# Shaping an antibody against a peptidoglycan binding-like domain

A tryptophan on a helix, with arginines close by, marks this site on the peptidoglycan binding-like domain-containing protein of a Gammaproteobacteria bacterium. The binder is an antibody Fv. All structures here are computed, and every statement about binding is a prediction drawn from a modelled interface, not a measurement.

Target sequence: MLNGLLVSLMPDRLRAESPRVQITDGERQTALRRETIRRVQSRLQQRGLYGGAIDGRYTEATRSALIAFQSDLDFETTGFPDQTTLWRLLRN

Starting design: VH: QVQLQQSGPGLVKPSGTLSLTCAVSGAPISKNVLWSWVRQSPGRGLEWIGGIDHKGETDYSPSLKSRVTMSVDQPKNQFSLHLTSVTAADTAVYYCARAYRTSYYWGQGTLVTVSS VL: DIQLTQSPSSLSVSVGDRVTITCRASQADGFELAWYQQKPGKAPKLLLYADTSPQSGVPSRFSGSGSGTDFTLTISSLQPEDFATYYCQHIEFPSFFGGGTKVEIK

Structure prediction before any mutation:
Amino acid sequence: MLNGLLVSLMPDRLRAESPRVQITDGERQTALRRETIRRVQSRLQQRGLYGGAIDGRYTEATRSALIAFQSDLDFETTGFPDQTTLWRLLRN
Amino acid sequence: QVQLQQSGPGLVKPSGTLSLTCAVSGAPISKNVLWSWVRQSPGRGLEWIGGIDHKGETDYSPSLKSRVTMSVDQPKNQFSLHLTSVTAADTAVYYCARAYRTSYYWGQGTLVTVSS
Amino acid sequence: DIQLTQSPSSLSVSVGDRVTITCRASQADGFELAWYQQKPGKAPKLLLYADTSPQSGVPSRFSGSGSGTDFTLTISSLQPEDFATYYCQHIEFPSFFGGGTKVEIK
Repeated sequence: MLNGLLVSLMPDRLRAESPRVQITDGERQTALRRETIRRVQSRLQQRGLYGGAIDGRYTEATRSALIAFQSDLDFETTGFPDQTTLWRLLRN
Repeated sequence: QVQLQQSGPGLVKPSGTLSLTCAVSGAPISKNVLWSWVRQSPGRGLEWIGGIDHKGETDYSPSLKSRVTMSVDQPKNQFSLHLTSVTAADTAVYYCARAYRTSYYWGQGTLVTVSS
Repeated sequence: DIQLTQSPSSLSVSVGDRVTITCRASQADGFELAWYQQKPGKAPKLLLYADTSPQSGVPSRFSGSGSGTDFTLTISSLQPEDFATYYCQHIEFPSFFGGGTKVEIK
């Protein structure tokens, strides 16, 4: 209760102080901008694969949607946002 | 270790077709990899030409799209670039590259000159 | 379409100097940026991925920063092997490169 109130009173810059999201898949890691993750979530939602918030958070829901997308492409289903997965998802 | 070896002619006549091949060794042409071509004009910067995946799906630079095709030959473990209707403006060093995980691995480069 | 504008186009500097190279994107869309070093006759070499991610074998004098549309590559104390041309790259597809910054000996 009190901790939830304290979070809601924090300045916006403190809530946005993590502009990059660390993503690890065993031996692989990357740090993507939150805006990139929002674009990923938006494109996955447009494809009917993601129903969560467009919030820039790499949650299990986002990971599962990436796995489904990779499966549709006959890619290795890692859920990891590698360059080729991003290319296929974010291209116009 | 993965290696990219380029081959193809270094001299092409105007209005002809530039054709280059990139042979991949040390790994198969495989899933989750974008196989790319990039060029660099003398005295100018780098220009991405296009990319192709293991299934042959492509994406090309908008400025070159009408003149470029790429192909992949999985049995030969190679991918190729064809650029038609070349002019002197297409004279450049051409690189093949492998986009893997978060980095590019580059071929040795091939200077292609468009001249009569 | 995203345009990447690098500045300056060239620098004349001495060993030990602090070098700052700027890459400005025409739009802020959350894309990822990479920095490359290229020496004459050689293919480009990746220095920094996603403007801040660690790279194996890259000396600590190289650092990247940036947000929105403005990004920088900094060399804190230039070494003789750092005279080269540097490029930024929008690493989504279609991919776009900056025009390059040539770092030359004064």

Binder residues are marked VH or VL, unmarked residues belong to the target, and numbering runs sequentially along each chain.

At the start, both chains meet that tryptophan, W87. VH also reaches its neighbours R88 and R91 and an acidic loop bearing D74, E76 and D82, while VL faces R20, R33 and R39. Each trial alters the best design so far, called the reference. Changes always come in groups, so explanations for individual positions are inferences.

## CDR-H3 and the VL face

Trial 1. VH R101 lies against the like-charged R28 and shares a backbone hydrogen bond with Q83, which VH Y104 grazes. What does VH R101L + Y104V do?

Prediction: Predicted affinity rises, and this becomes the reference. VH L101 packs against T30 and F80, while VH V104 has no lasting contact. Trading charge repulsion for nonpolar packing is the likely benefit.

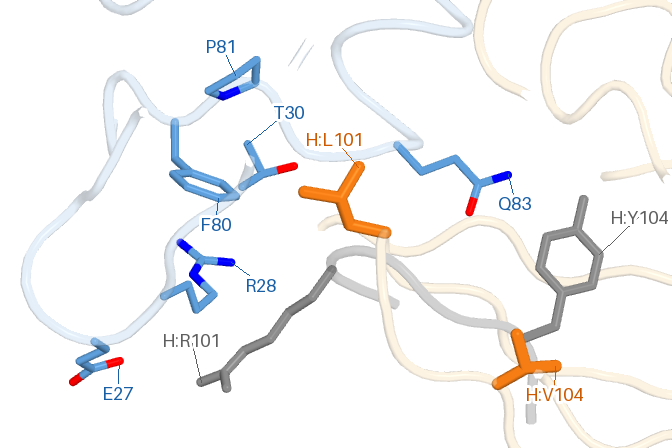
VH R101L + Y104V near R28, T30, F80 and Q83, with old side chains gray, new ones orange and target residues blue. Each close-up shows one of several predicted models, with close polar atoms joined by dashes; some don't hold up in repeat predictions, and the text doesn't count them.

Trial 2. VL F31 rests on R39 and hydrogen-bonds through its backbone to R33; VL D51 now only brushes R20 and R33. How does VL F31D + D51N fare?

Prediction: The pair is predicted to weaken binding and is dropped. VL D31 forms a salt bridge with R20 and lies against R33, while VL N51 grazes R20. VL E32 loses its hydrogen bonds to R33 and T36, which may outweigh the new bridge.

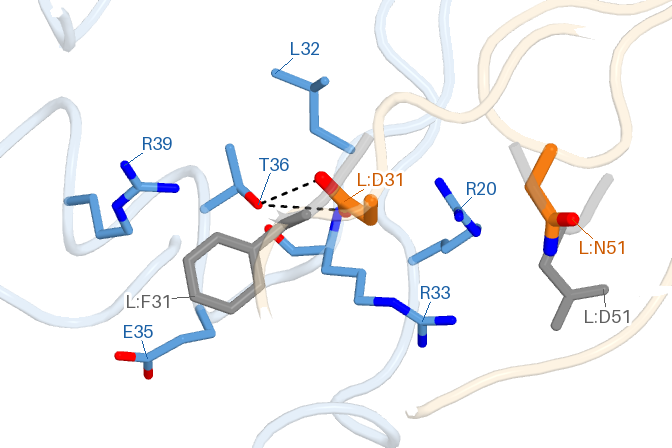
VL F31D + D51N beside R20, R33, T36 and R39.

Trial 3. VH A99 lightly touches Q83, VL D29 skims R39, and VL F93 sits against W87. What follows from VH A99T with VL D29T + F93L?

Prediction: Predicted affinity is higher, and all three are kept. VL T29 hydrogen-bonds to R33, VL L93 retains W87, and VH T99 still only grazes Q83. VL F31 gains L86 and L90, so a better-seated CDR-L1 may offset the loss of VH D59's hydrogen bond to W87.

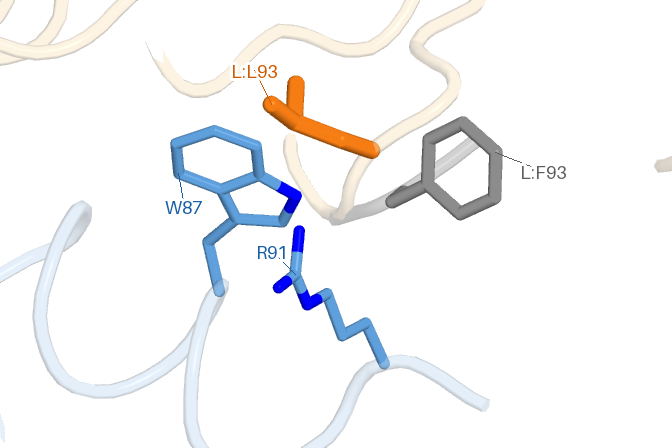
VL F93L beside W87 and R91.

Trial 4. VH L34 contacts W87 and bonds through its backbone to T84; VL F31 now covers T36, L86 and L90. What happens with VH L34Y + VL F31G?

Prediction: Predicted affinity falls sharply, so the reference stands. VH Y34 touches T84 and W87 without the backbone bond, and VL G31 only skims R33 and R39. Glycine has no side chain to cover the nonpolar patch, which probably contributes.

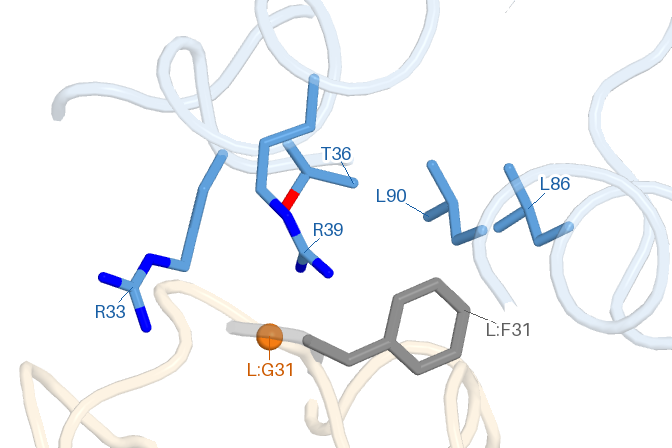
VL F31G with T36, L86 and L90.

Trial 5. Framework residue VL Y49 brushes Q29 and T30, and VL L93 leans on W87. Does VL Y49F + L93T alter the fit?

Prediction: These changes are predicted to impair binding and are set aside. VL F49 packs against T30 and Q83, and VL T93 against W87 and R91. The cost may lie in CDR-L1, where VL T29 loses its backbone bond to R33 and VL F31 leaves L86.

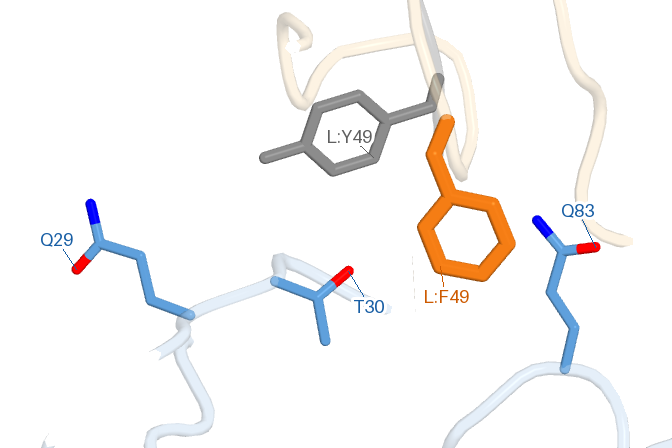
VL Y49F near Q29, T30 and Q83.

## The arginine patches and the acidic loop

Trial 6. In CDR-H2, VH E57 lies along W87, R88 and R91, forming a salt bridge with the last; VL T29 bonds to R33. What comes of VH E57D + VL T29D?

Prediction: Predicted affinity is lower, and neither is kept. The shorter VH D57 pairs with both R88 and R91 but misses W87. VL D29 gives up R33, and VL F31 slips off L86 and L90. An extra salt bridge apparently cannot repay those losses.

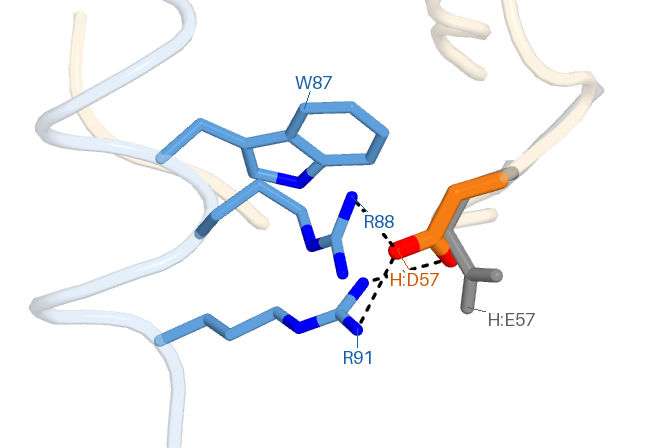
VH E57D beside W87, R88 and R91.

Trial 7. VH N32 nestles against F75 and hydrogen-bonds to D82 and the E76 backbone. VH Y100 bonds to R28, while VH D59 and VL L93 touch W87. What about VH N32D + D59P + Y100V with VL L93V?

Prediction: The set is predicted to weaken binding greatly and is discarded. The antibody cannot be placed reliably, so there are no new contacts to interpret. Putting a carboxylate beside E76 and D82 is one possible cause.

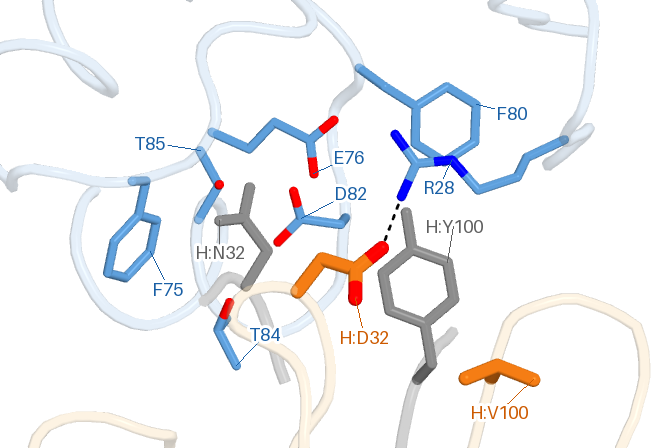
VH N32D + Y100V with R28, F75, E76 and D82.

Trial 8. VH N32 holds the same loop, and VH L101 rests on T30. How does VH N32D + L101F compare with the reference?

Prediction: Predicted affinity falls steeply, and the reference stays. VH D32 makes only a backbone bond to T84, and VH F101 moves to Q83. Asparagine's amide can donate hydrogen bonds, whereas a charged aspartate side chain cannot and is probably repelled by this loop.

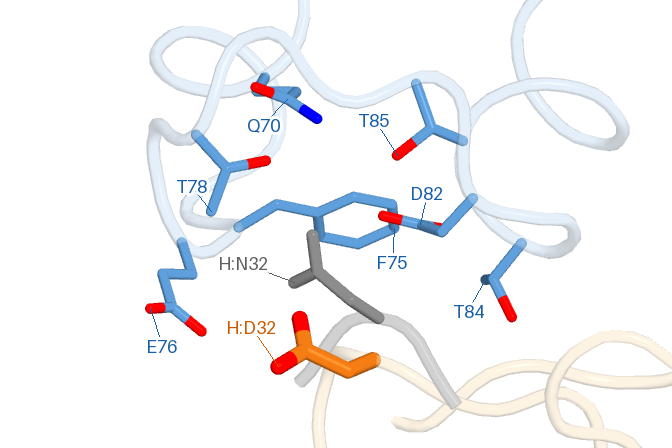
VH N32D among F75, E76, D82 and T84.

Trial 9. Around CDR-L2, VL A50 packs against A31, VL S53 grazes it, and VL Y49 brushes Q29 and T30. What results from VL Y49D + A50D + S53G?

Prediction: Predicted affinity is much lower, and none carries forward. VL D50 forms a salt bridge with R33, but the other two make no stable contact. The antibody shifts and CDR-L1 loses backbone bonds to R33, suggesting that the new pairing disrupts the existing hold.

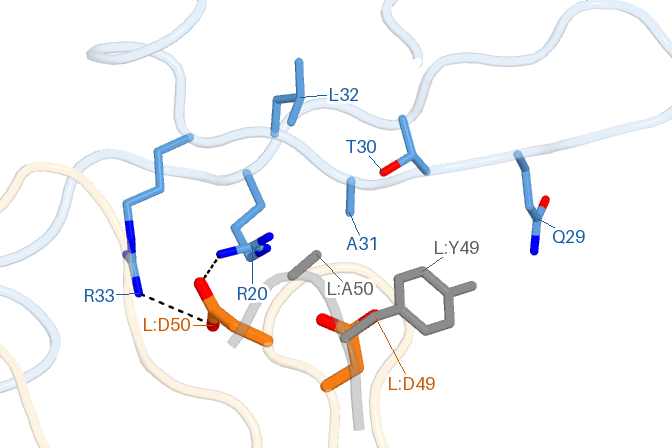
VL Y49D + A50D near Q29, T30, A31 and R33.

Trial 10. VH V33 skims T84, VH E57 spans W87, R88 and R91, and VL F31 covers T36, L86 and L90. What does VH V33Y + E57D with VL F31Y bring?

Prediction: The combination is predicted to impair binding and is left behind. VH Y33 still only skims T84, and VH D57 again trades W87 for a bridge to R88. VL Y31 turns to R39, perhaps because its hydroxyl is poorly accommodated at the leucine patch.

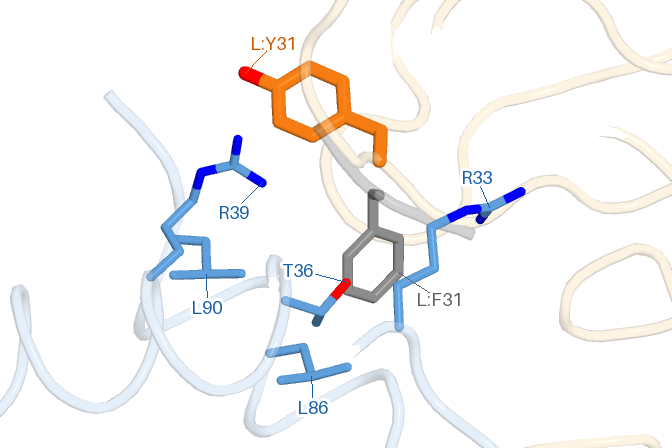
VL F31Y with T36, R39, L86 and L90.

Trial 11. VH E57 pairs with R91, and VL Y49 sits at the edge of Q29 and T30. Where does VH E57F + VL Y49E lead?

Prediction: Predicted affinity falls, leaving the reference in place. VH F57 keeps the packing but loses the salt bridge, which VH D59 takes over. VL E49 has no stable contact, and VL T29 loses its backbone bond to R33. These mixed effects point to no clear cause.

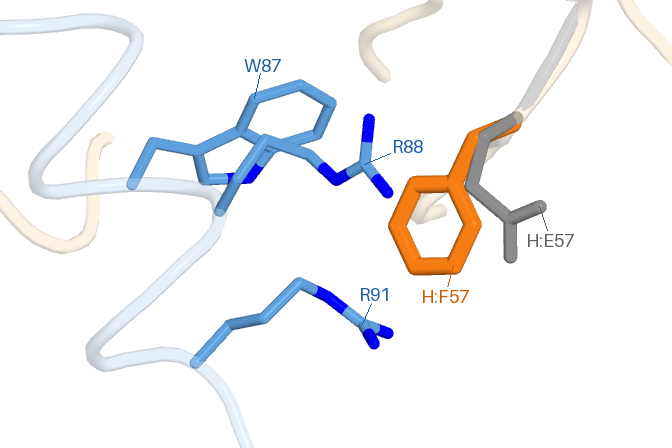
VH E57F beside W87, R88 and R91, with the old binder laid onto the new pose.

## CDR-H1, CDR-L1 and their neighbours

Trial 12. VH I29 makes no lasting target contact. VL E32 forms salt bridges with R20 and R33, touches L32, and hydrogen-bonds to T36 and the R33 backbone. What is the effect of VH I29V + VL E32G?

Prediction: The pair is predicted to strengthen binding, giving a new reference. VH V29 stays off the target, and VL G32 merely grazes R20, so local contacts do not explain the gain. The loops may settle differently: VH H54 gains a bond to the D74 backbone, and VH L101 meets D82 and Q83.

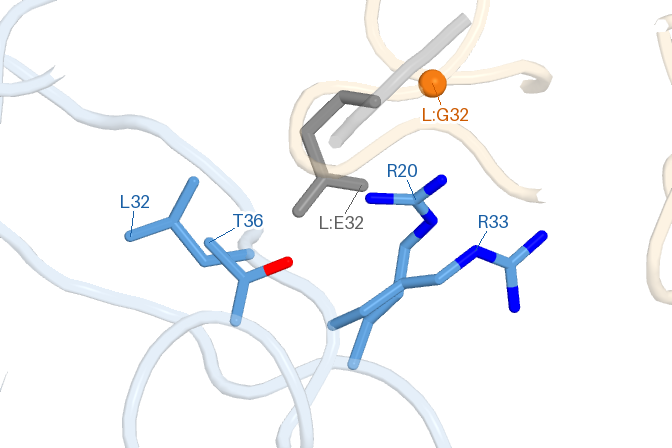
VL E32G near target residues R20, L32, R33 and T36.

Trial 13. VH N32 bonds to E76, D82 and T84, while VH L34 brushes Q83, T84 and W87. VH L101 contacts F80, D82 and Q83, and VL I91 bonds through its backbone to Q83. How does VH N32D + L34K + L101F with VL I91L fare?

Prediction: Predicted affinity is far lower, and the set is rejected. No dependable pose emerges to show why, though the result matches the other groups containing VH N32D.

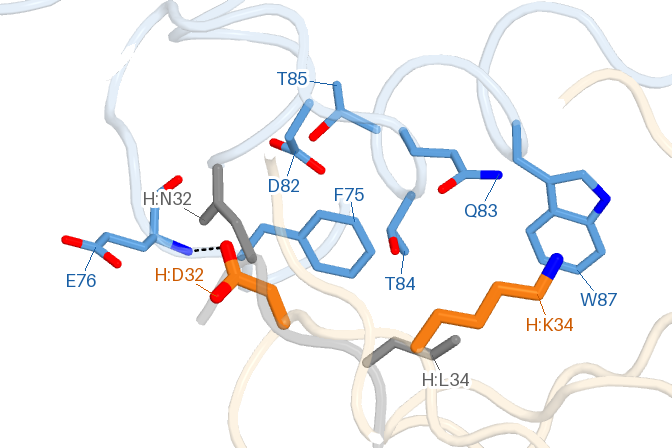
VH N32D + L34K with E76, D82, T84 and W87.

Trial 14. VH W35 has no lasting target contact, VH D59 touches W87, VH L101 lies across F80, D82 and Q83, and VL I91 holds Q83. What follows from VH W35L + D59E + L101K with VL I91L?

Prediction: This is predicted to impair binding severely and is not kept. VH K101 pairs with D25 but lies against the positive R28, to which VH Y100 loses its bond. VL L91 loses the Q83 backbone bond, and VH E59 keeps W87. Renewed repulsion may contribute, and VH L35, still off the target, could unsettle the antibody's core.

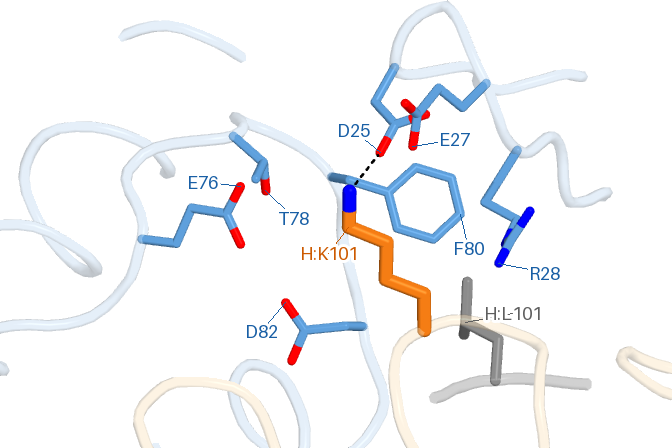
VH L101K near D25, R28 and F80.

Trial 15. VH N32 grips the acidic loop, VH D59 touches W87, and VH Y100 contacts R28 and D82. What happens with VH N32L + D59W + Y100E?

Prediction: Predicted affinity falls, and the reference holds. In a shifted pose, VH W59 covers W87, R88 and R91, while VH E100 only grazes W87. VH L32 keeps the T84 backbone bond, but its side chain cannot hydrogen-bond to E76 or D82. With VH K31's bridge to D74 also gone, a looser hold on the loop seems likely.

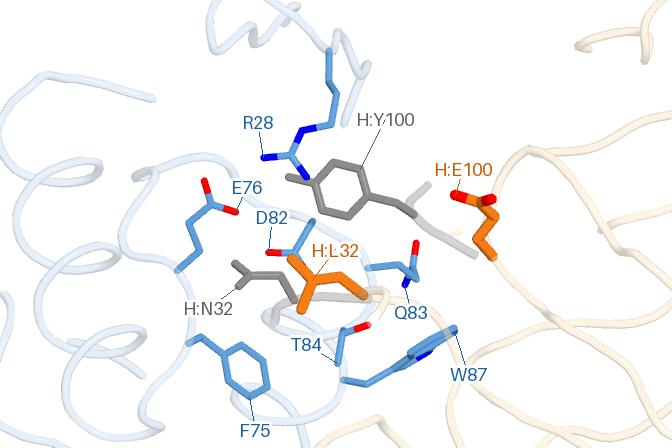
VH N32L + Y100E with R28, E76, D82 and W87.

Trial 16. VH V33 skims T84, and VH H54 touches F75 and bonds to the D74 backbone. VL T29 now bonds through its backbone to R20, and VL F31 contacts L32, D82, Q83 and L86. What does VH V33Q + H54V with VL T29Y + F31T do?

Prediction: The changes are predicted to improve binding and are kept. VL T31 packs against T36 and L86, VH Q33 and VL Y29 make only glancing contacts, and VH V54 has no steady one. The benefit may come from a shift in pose, in which VH K55 pairs with D74 and VH L34 regains W87.

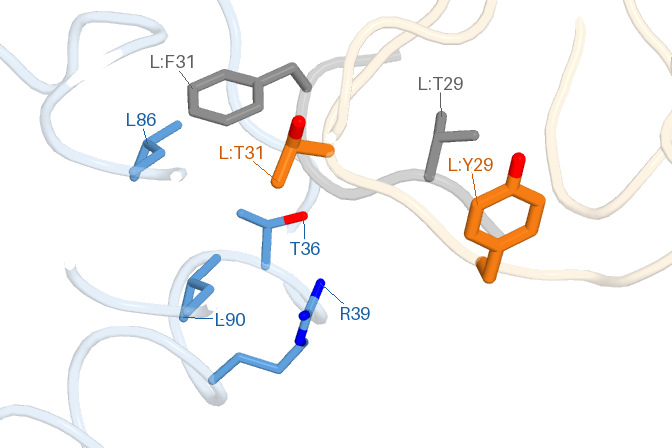
VL T29Y + F31T near T36, R39, L86 and L90, with the old binder laid onto the new pose.

## The whole interface

Trial 16 gives the best design, with a confidently modelled interface and much higher predicted affinity than the start. It carries VH I29V + V33Q + H54V + A99T + R101L + Y104V and VL D29Y + F31T + E32G + F93L.

Final design: VH: QVQLQQSGPGLVKPSGTLSLTCAVSGAPVSKNQLWSWVRQSPGRGLEWIGGIDVKGETDYSPSLKSRVTMSVDQPKNQFSLHLTSVTAADTAVYYCARTYLTSVYWGQGTLVTVSS VL: DIQLTQSPSSLSVSVGDRVTITCRASQAYGTGLAWYQQKPGKAPKLLLYADTSPQSGVPSRFSGSGSGTDFTLTISSLQPEDFATYYCQHIELPSFFGGGTKVEIK

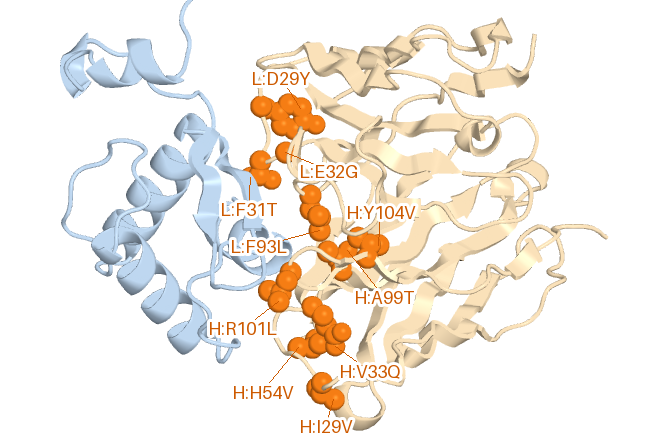
The final complex, with the target pale blue, the binder pale orange and side chains that differ from the start as orange spheres.

At the acidic loop, the predictions favor a neutral hydrogen-bond donor, VH N32, with VH K31 and VH K55 pairing with D74. Around W87 they favor leucines at VH 34 and VL 93, flanked by acids: VH D53 for R88 and the longer VH E57 for R91. Leucine suits VH 101, and VL 31 does best with a side chain that settles on T36 and L86, as phenylalanine and threonine can. VL D51 and VL E92 meet the arginines on the VL side.

The predictions disfavor groups that put aspartate at VH 32, positive charge at VH 101 or glycine at VL 31, or that replace VH E57 or VL Y49. They also give little reward for simply adding acids near the arginines: designs that gain a salt bridge while losing packing or backbone hydrogen bonds repeatedly have lower predicted affinity.